# Nanobody replacements against a DUF3013 family protein

Target, a DUF3013 family protein from Lactobacillaceae: MKFDLLDFLKLGLSKLDFDGQLELSWNKEQHTFTIEITFVMEKKARALFLDMTGETSPKPAITFVDAILLYDRVFFDPRRVQDDYLVCLPFDGQKGWELAKGEALLTYLQILLDNSQSDLIEFLNSSDSSKITLFELEWSAEEFSRILAEKRQVQDKDYWLAYPKL

Starting nanobody, numbered sequentially along the chain: QVQLVESGGGLVQAGGSLRLSCAASGFTFDNYFVAWYRQAPGKEREWVAAINSDGSVTRYADSVKGRFTISRDNAKNTVYLQMNSLKPEDTAVYYCNVEDLDGYDVDEDYWGQGTQVTVSA

This is the structural model for those sequences.
Amino acid sequence: MKFDLLDFLKLGLSKLDFDGQLELSWNKEQHTFTIEITFVMEKKARALFLDMTGETSPKPAITFVDAILLYDRVFFDPRRVQDDYLVCLPFDGQKGWELAKGEALLTYLQILLDNSQSDLIEFLNSSDSSKITLFELEWSAEEFSRILAEKRQVQDKDYWLAYPKL
Amino acid sequence: QVQLVESGGGLVQAGGSLRLSCAASGFTFDNYFVAWYRQAPGKEREWVAAINSDGSVTRYADSVKGRFTISRDNAKNTVYLQMNSLKPEDTAVYYCNVEDLDGYDVDEDYWGQGTQVTVSA
């Protein structure tokens, strides 16, 4: 069988090094893919030595969610919802994506995940409540473009990850 | 510079036909999604039809299916909207909208200035 865009995303996301959860969804009606990113961090409160009562405290867990939308603009206009996503990336409804763009996404997503885990740890370890900021990923178009350009130098530009046939 | 120019609008009686054109200059359509939108006075802009980069996939709003046909000629850097069986409710300014398939988010898409279509009863 042919190796299409869905196959590429399933395999590539499963290989990323990430302590949280990555979930891929395909909306066949809207012709979209969603990559949902869930960070789960245990707040390592100095667990406080509860030896006197014998009770162990449950470790608090904090979750943050972000997502990447891939869309076929013929079927879906992301303008109303794009603020709900880290980024919205178009694909062609027949040809899908260049392999280089798929490789660039996976490469850049690994970088974002690595950096965000460090940032999240710092956020959770802060004791200063006056520094209340929302934790969220930040997409850099410039960094993605640079990585894409690198992948285009080494990948077969004629290899495409087609949209799955229904 | 990068420009989109719609043309082909005008006044036509109900049941008539018009063909709109959207021509690009400063860039080529080869890697672009293209859509037609329309906006009637006092209403929000609404999507009408869309076509992928090579024309192999097209889609239409329910209100225009069977009457309108979108097509493209990438050699002429032009997209067309053939409008048949026109109705007074088709009266609007028609815009073409393009999006680079290498882009991200729609903030960097392009719009034309629009062409008026008026359908009299």

Every structure and binding effect described here was a computational prediction rather than a measurement.

## 1. Y104V

The predicted change in binding for Y104V was an increase. In the binder's CDR3, tyrosine had rested against target L89 and A141. Valine kept both and added target F144, suggesting that a compact hydrophobic side chain fitted better between this strand and helix. The mutant became the running best.

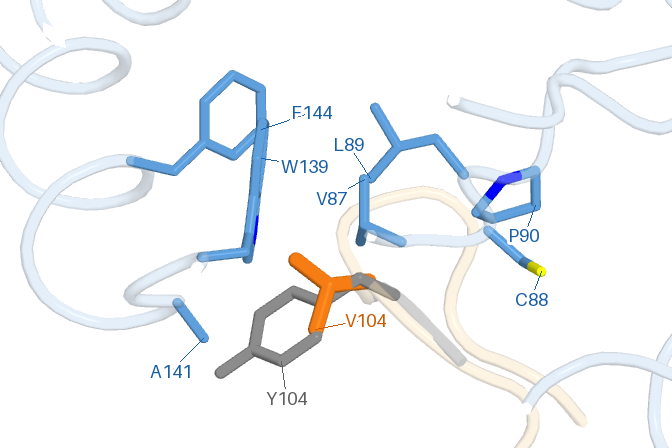
Y104V near target L89, A141 and F144, with the old side chain gray, the new one orange and target residues blue. Each close-up shows one of several predicted models, with close polar atoms joined by dashes; some don't hold up in repeat predictions, and the text doesn't count them.

## 2. E99H, D105N and V106L

With E99H, D105N and V106L in CDR3, the binder was predicted to bind less strongly. H99 kept glutamate's hydrogen bond to target Y71 but traded the salt bridge with R73 for packing on R73 and P90. N105 lost aspartate's hydrogen bond to the target C88 backbone, and L106 exchanged target Y71 for Q82. The lost polar contacts may have mattered, but no replacement was isolated. The set was dropped.

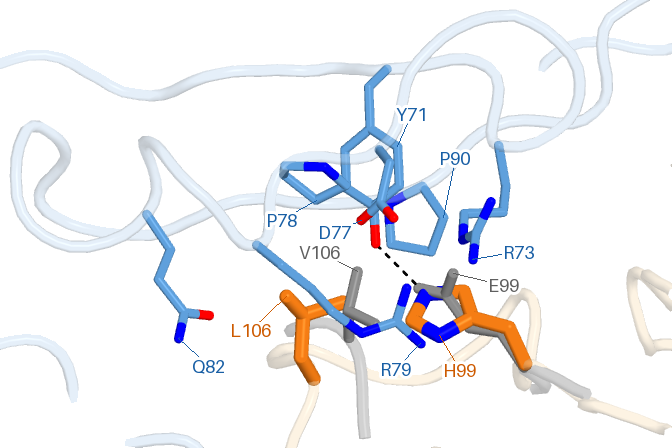
E99H and V106L near target Y71, R73, P78, R79, Q82 and P90.

## 3. S53T, E99H and V106L

When S53T, E99H and V106L were introduced, the modelled complex was tighter. In CDR2, T53 kept serine's hydrogen bond to target D92 and added another through its backbone. H99 again bonded to target Y71 and packed on R73, while L106 left target Y71, P78 and R79 for Q82. Binder V57 gained contact with target F75.

The salt bridge at 99 thus appeared dispensable. This mutant differed from the previous one by both gaining T53 and retaining D105, so neither could take sole credit. It became the running best.

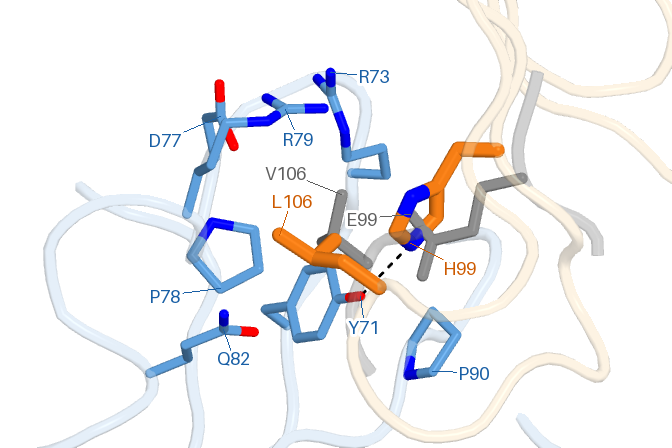
E99H and V106L beside target Y71, R73, R79 and Q82.

## 4. F33V, N52L and H99W

The computed effect of F33V, N52L and H99W was a large decrease in binding, and the complex could not be placed reliably. In the running best, F33 of CDR1 had covered target R73, V74, F91 and D92, N52 had hydrogen-bonded to D92, and H99 to Y71. Shrinking the first, making the second nonpolar or enlarging the third could each have been responsible. None was kept.

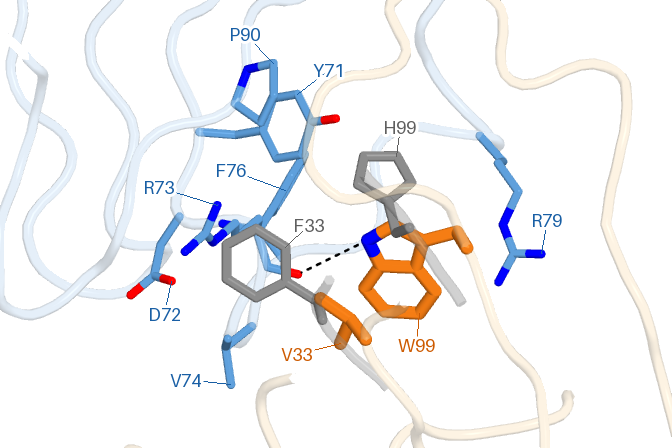
F33V and H99W near target Y71, R73, V74 and P90.

## 5. F33Y

Carrying F33Y, the binder was expected to bind far less strongly. Tyrosine still lay against target R73 and V74 but lost phenylalanine's contacts with F91 and D92, although binder L101 picked up target P90. The site probably had no good place for an added hydroxyl, so F33 stayed.

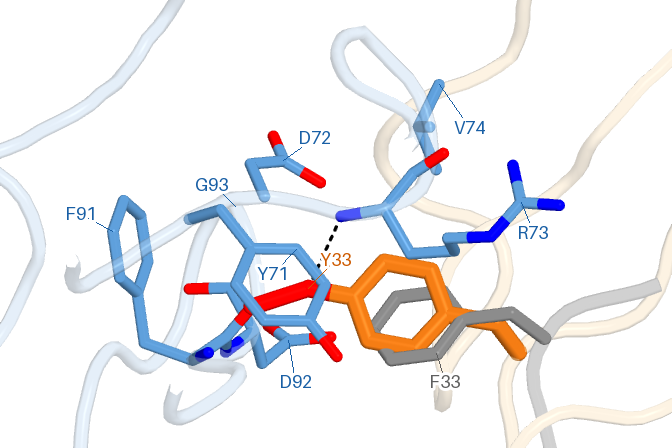
F33Y among target R73, V74, F91 and D92.

## 6. L101F

With L101F in CDR3, the predicted complex was much weaker. Phenylalanine retained leucine's packing on target F91 and D92 and its backbone hydrogen bond to target K101, and also reached W97 and W160. Elsewhere, binder V57 lost target F75. These contacts hardly explained so large a drop, though the rigid ring may have fitted poorly. Leucine was retained.

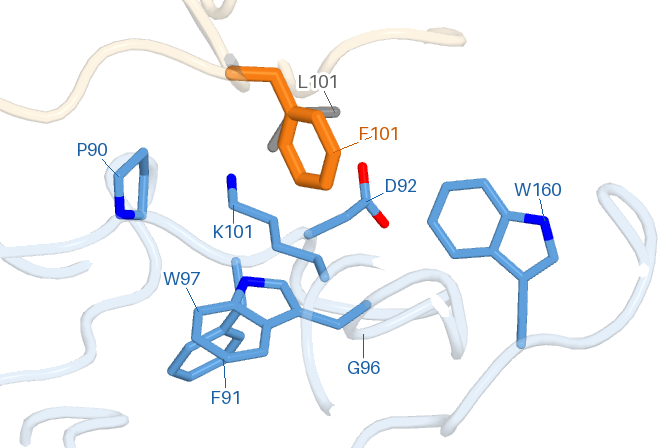
L101F near target F91, D92, W97, K101 and W160.

## 7. N52S, H99M and L106V

For N52S, H99M and L106V, predicted binding fell sharply. Serine only grazed target D92, where asparagine had packed and hydrogen-bonded, and neighbouring binder T53 lost its backbone bond to D92. Methionine packed on target Y71 and R73 without histidine's hydrogen bond, and valine, like leucine, touched Q82. Binder G103 gained a backbone bond to target K101. The missing bonds at D92 and Y71 were plausible causes, but could not be separated. The set was discarded.

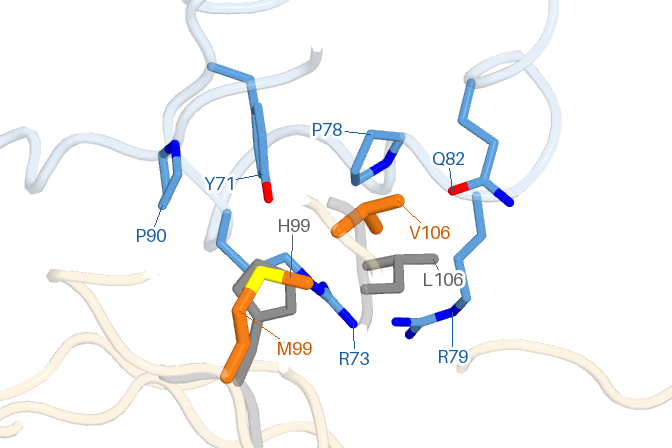
H99M and L106V near target Y71, R73 and Q82.

## 8. S56F

After S56F in CDR2, the binder was predicted to bind about as strongly as before. Serine had only brushed target Q94, whereas phenylalanine packed against it. A ring laid on a polar loop residue presumably buried little useful surface, and the running best was unchanged.

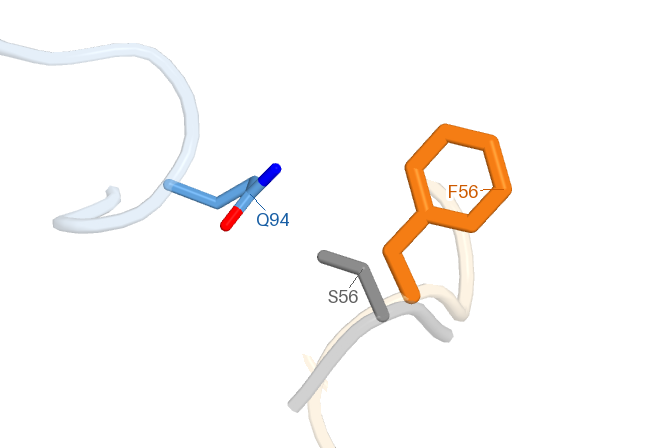
S56F beside target Q94.

## 9. A50W

When A50W was introduced into CDR2, the computed complex was far weaker and had no dependable arrangement. Alanine had sat directly against target V74. Its methyl group probably filled the available space, leaving no room for an indole ring. A50 stayed.

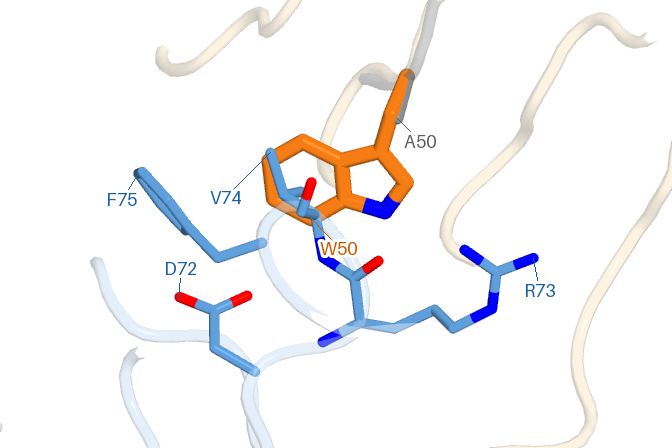
A50W laid onto the earlier design's pose, near target R73, V74 and F75.

## 10. L101R

The predicted result of L101R was a large loss of binding, with no reliable docking. Leucine had packed on target F91 and D92. Although the acidic D92 might have seemed a partner for arginine, a long, charged side chain was probably ill suited to this partly aromatic site. The replacement was dropped.

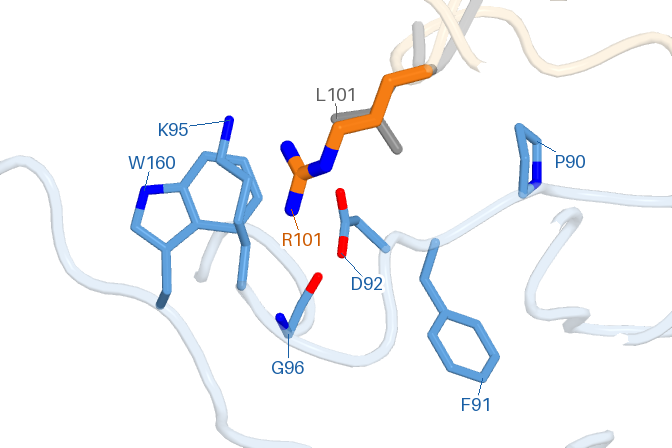
L101R laid onto the earlier design's pose, near target F91, D92, K95 and W160.

## 11. D105N

With D105N alone, the binder was predicted to bind more strongly. Aspartate had made no consistent target contact in the running best. Asparagine hydrogen-bonded to the backbone of target C88 through both its side chain and its main chain, and binder T53 gained packing on target D92.

A neutral amide can donate as well as accept hydrogen bonds, which may have suited this strand edge. The same replacement had made little contact in mutant 2, so its effect seemed to depend on context. This mutant became the running best.

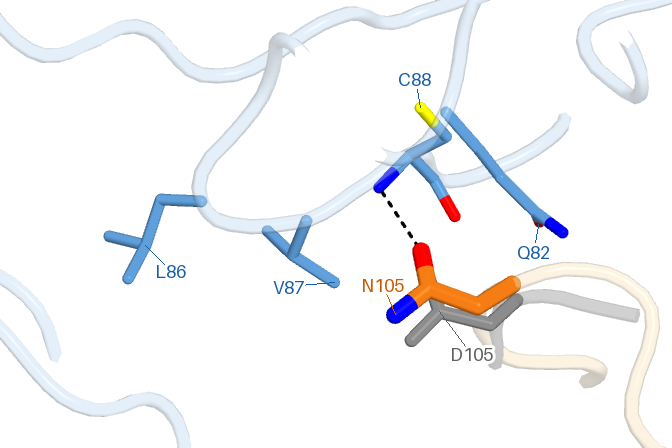
D105N near target V87 and C88.

## 12. L101W

With L101W in place, the modelled complex was much weaker. Leucine had touched target F91, D92 and W160, and tryptophan lost F91 while keeping the backbone bond to target K101. Binder N105 also lost both bonds to target C88, suggesting that the bulk displaced CDR3. Leucine stayed.

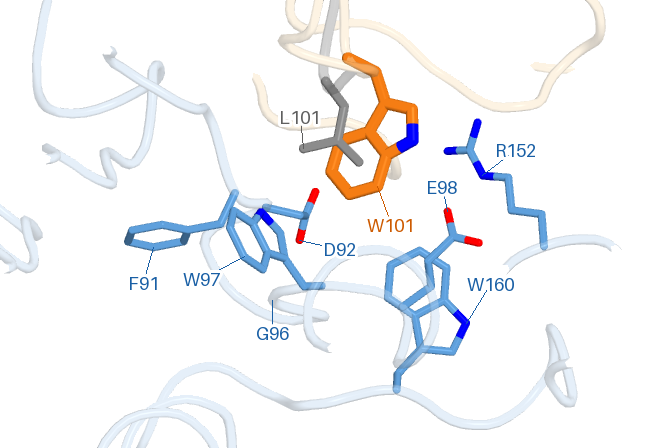
L101W among target F91, D92, W97 and W160.

## 13. L101A

The computed change for L101A was a large decrease in binding. Alanine kept the backbone bond to target K101 but none of leucine's packing. Binder F33 lost target V74, and binder N52 and T53 stopped packing on target D92. New contacts with target R73, D77 and Q82 apparently did not compensate. With larger, smaller and charged residues all faring badly, the site seemed to need leucine's particular size and shape, and it was kept.

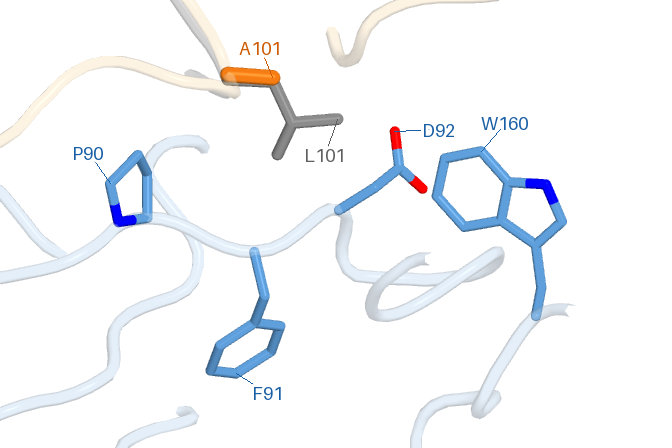
L101A near target P90, F91, D92 and W160.

## 14. F33L

Edited by F33L, the binder was expected to bind much less strongly. Phenylalanine had spanned target R73, V74, P90, F91 and D92, whereas leucine reached only R73. Binder L101 gained target P90, and binder S56 lost target Q94. Alongside F33Y, this suggested that the site needed a broad, wholly nonpolar ring. F33 remained.

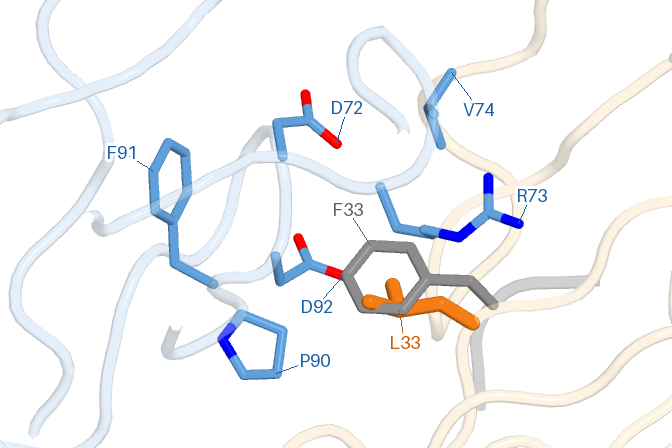
F33L among target R73, V74, P90, F91 and D92.

## 15. G103A

When G103A was introduced into CDR3, the predicted complex was tighter. Like glycine, alanine only skimmed target L89 and P90, now also brushing C88. The larger shifts came elsewhere. Binder V104 regained packing on target A141 and F144, and binder L106 formed a backbone bond to target R79. Meanwhile binder N105 lost its bonds to target C88, and binder F33 lost target F91.

Alanine restricts the backbone more than glycine and may have steadied the loop, though the mixed contacts did not settle the cause. The mutant became the running best.

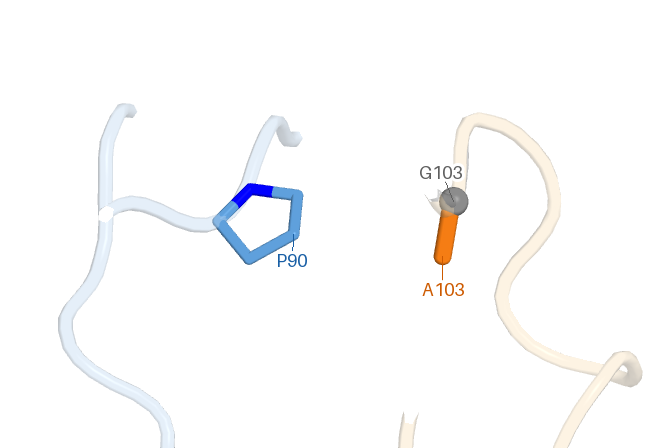
G103A beside target P90.

## 16. L106T

For L106T, predicted binding was essentially unchanged. Threonine kept leucine's contacts with target P78 and R79 and replaced packing on Q82 with hydrogen bonds. Binder N105 recovered its bonds to target C88, while binder V104 lost target F144. Polar gains may have balanced hydrophobic losses, and L106 was retained.

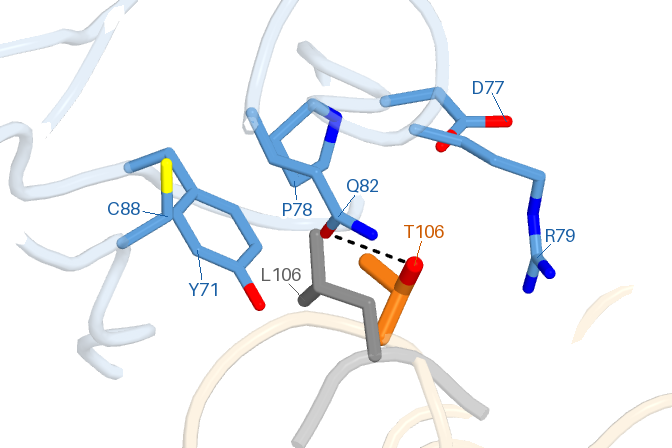
L106T near target P78, R79, Q82 and C88.

## 17. V57L

Given V57L in CDR2, the binder was predicted to bind about as strongly. Valine had packed on target F75 and G93, and leucine kept only G93. The F75 contact from this position appeared to contribute little, and the running best stood.

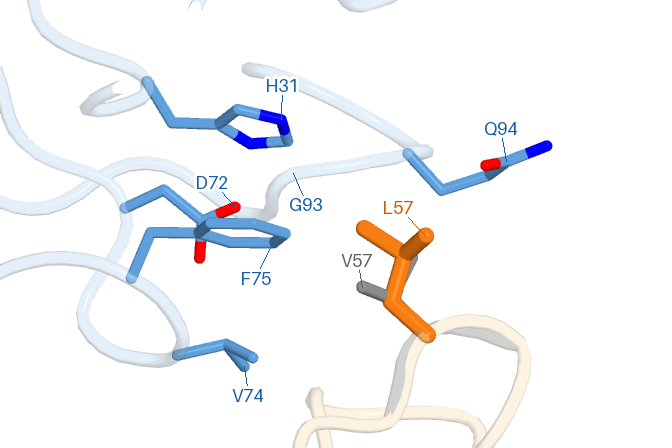
V57L near target V74, F75 and G93.

## What this target wanted from a binder

The best design was mutant 15, which carried S53T, E99H, G103A, Y104V, D105N and V106L. It was predicted to bind far more strongly than the starting nanobody, with a confidently modelled interface.

Final sequence: QVQLVESGGGLVQAGGSLRLSCAASGFTFDNYFVAWYRQAPGKEREWVAAINTDGSVTRYADSVKGRFTISRDNAKNTVYLQMNSLKPEDTAVYYCNVHDLDAVNLDEDYWGQGTQVTVSA

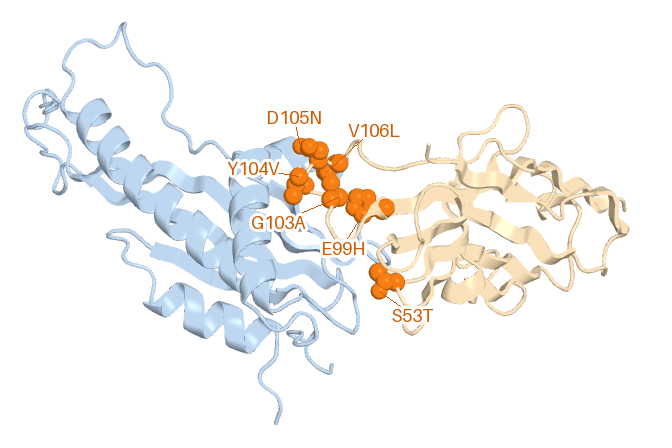
The final complex, with the target pale blue, the binder pale orange and side chains differing from the start as orange spheres.

The predictions favored a closely fitted hydrophobic centre: binder F33 over target R73, V74, P90 and D92, binder L101 against target F91, D92 and W160, and a small residue at binder 50 facing target V74. They disfavored a hydroxyl or a smaller side chain at 33, every tested alternative at 101, and tryptophan at 50, even when a bigger residue made more contacts.

Around that centre, the favored designs offered hydrogen bonds from binder N52 and T53 to target D92 and from binder H99 to target Y71, though these positions were only tested in combinations. Binder D102 and D109, never varied, formed salt bridges with target K101 and R152 and with target R79, respectively.

Further along CDR3, the predictions preferred alanine to glycine at 103, compact valine at 104 against target L89, A141 and F144, and neutral asparagine at 105, although its bonds to target C88 came and went. Binder positions 56, 57 and 106 tolerated the single replacements tried, without predicted gain.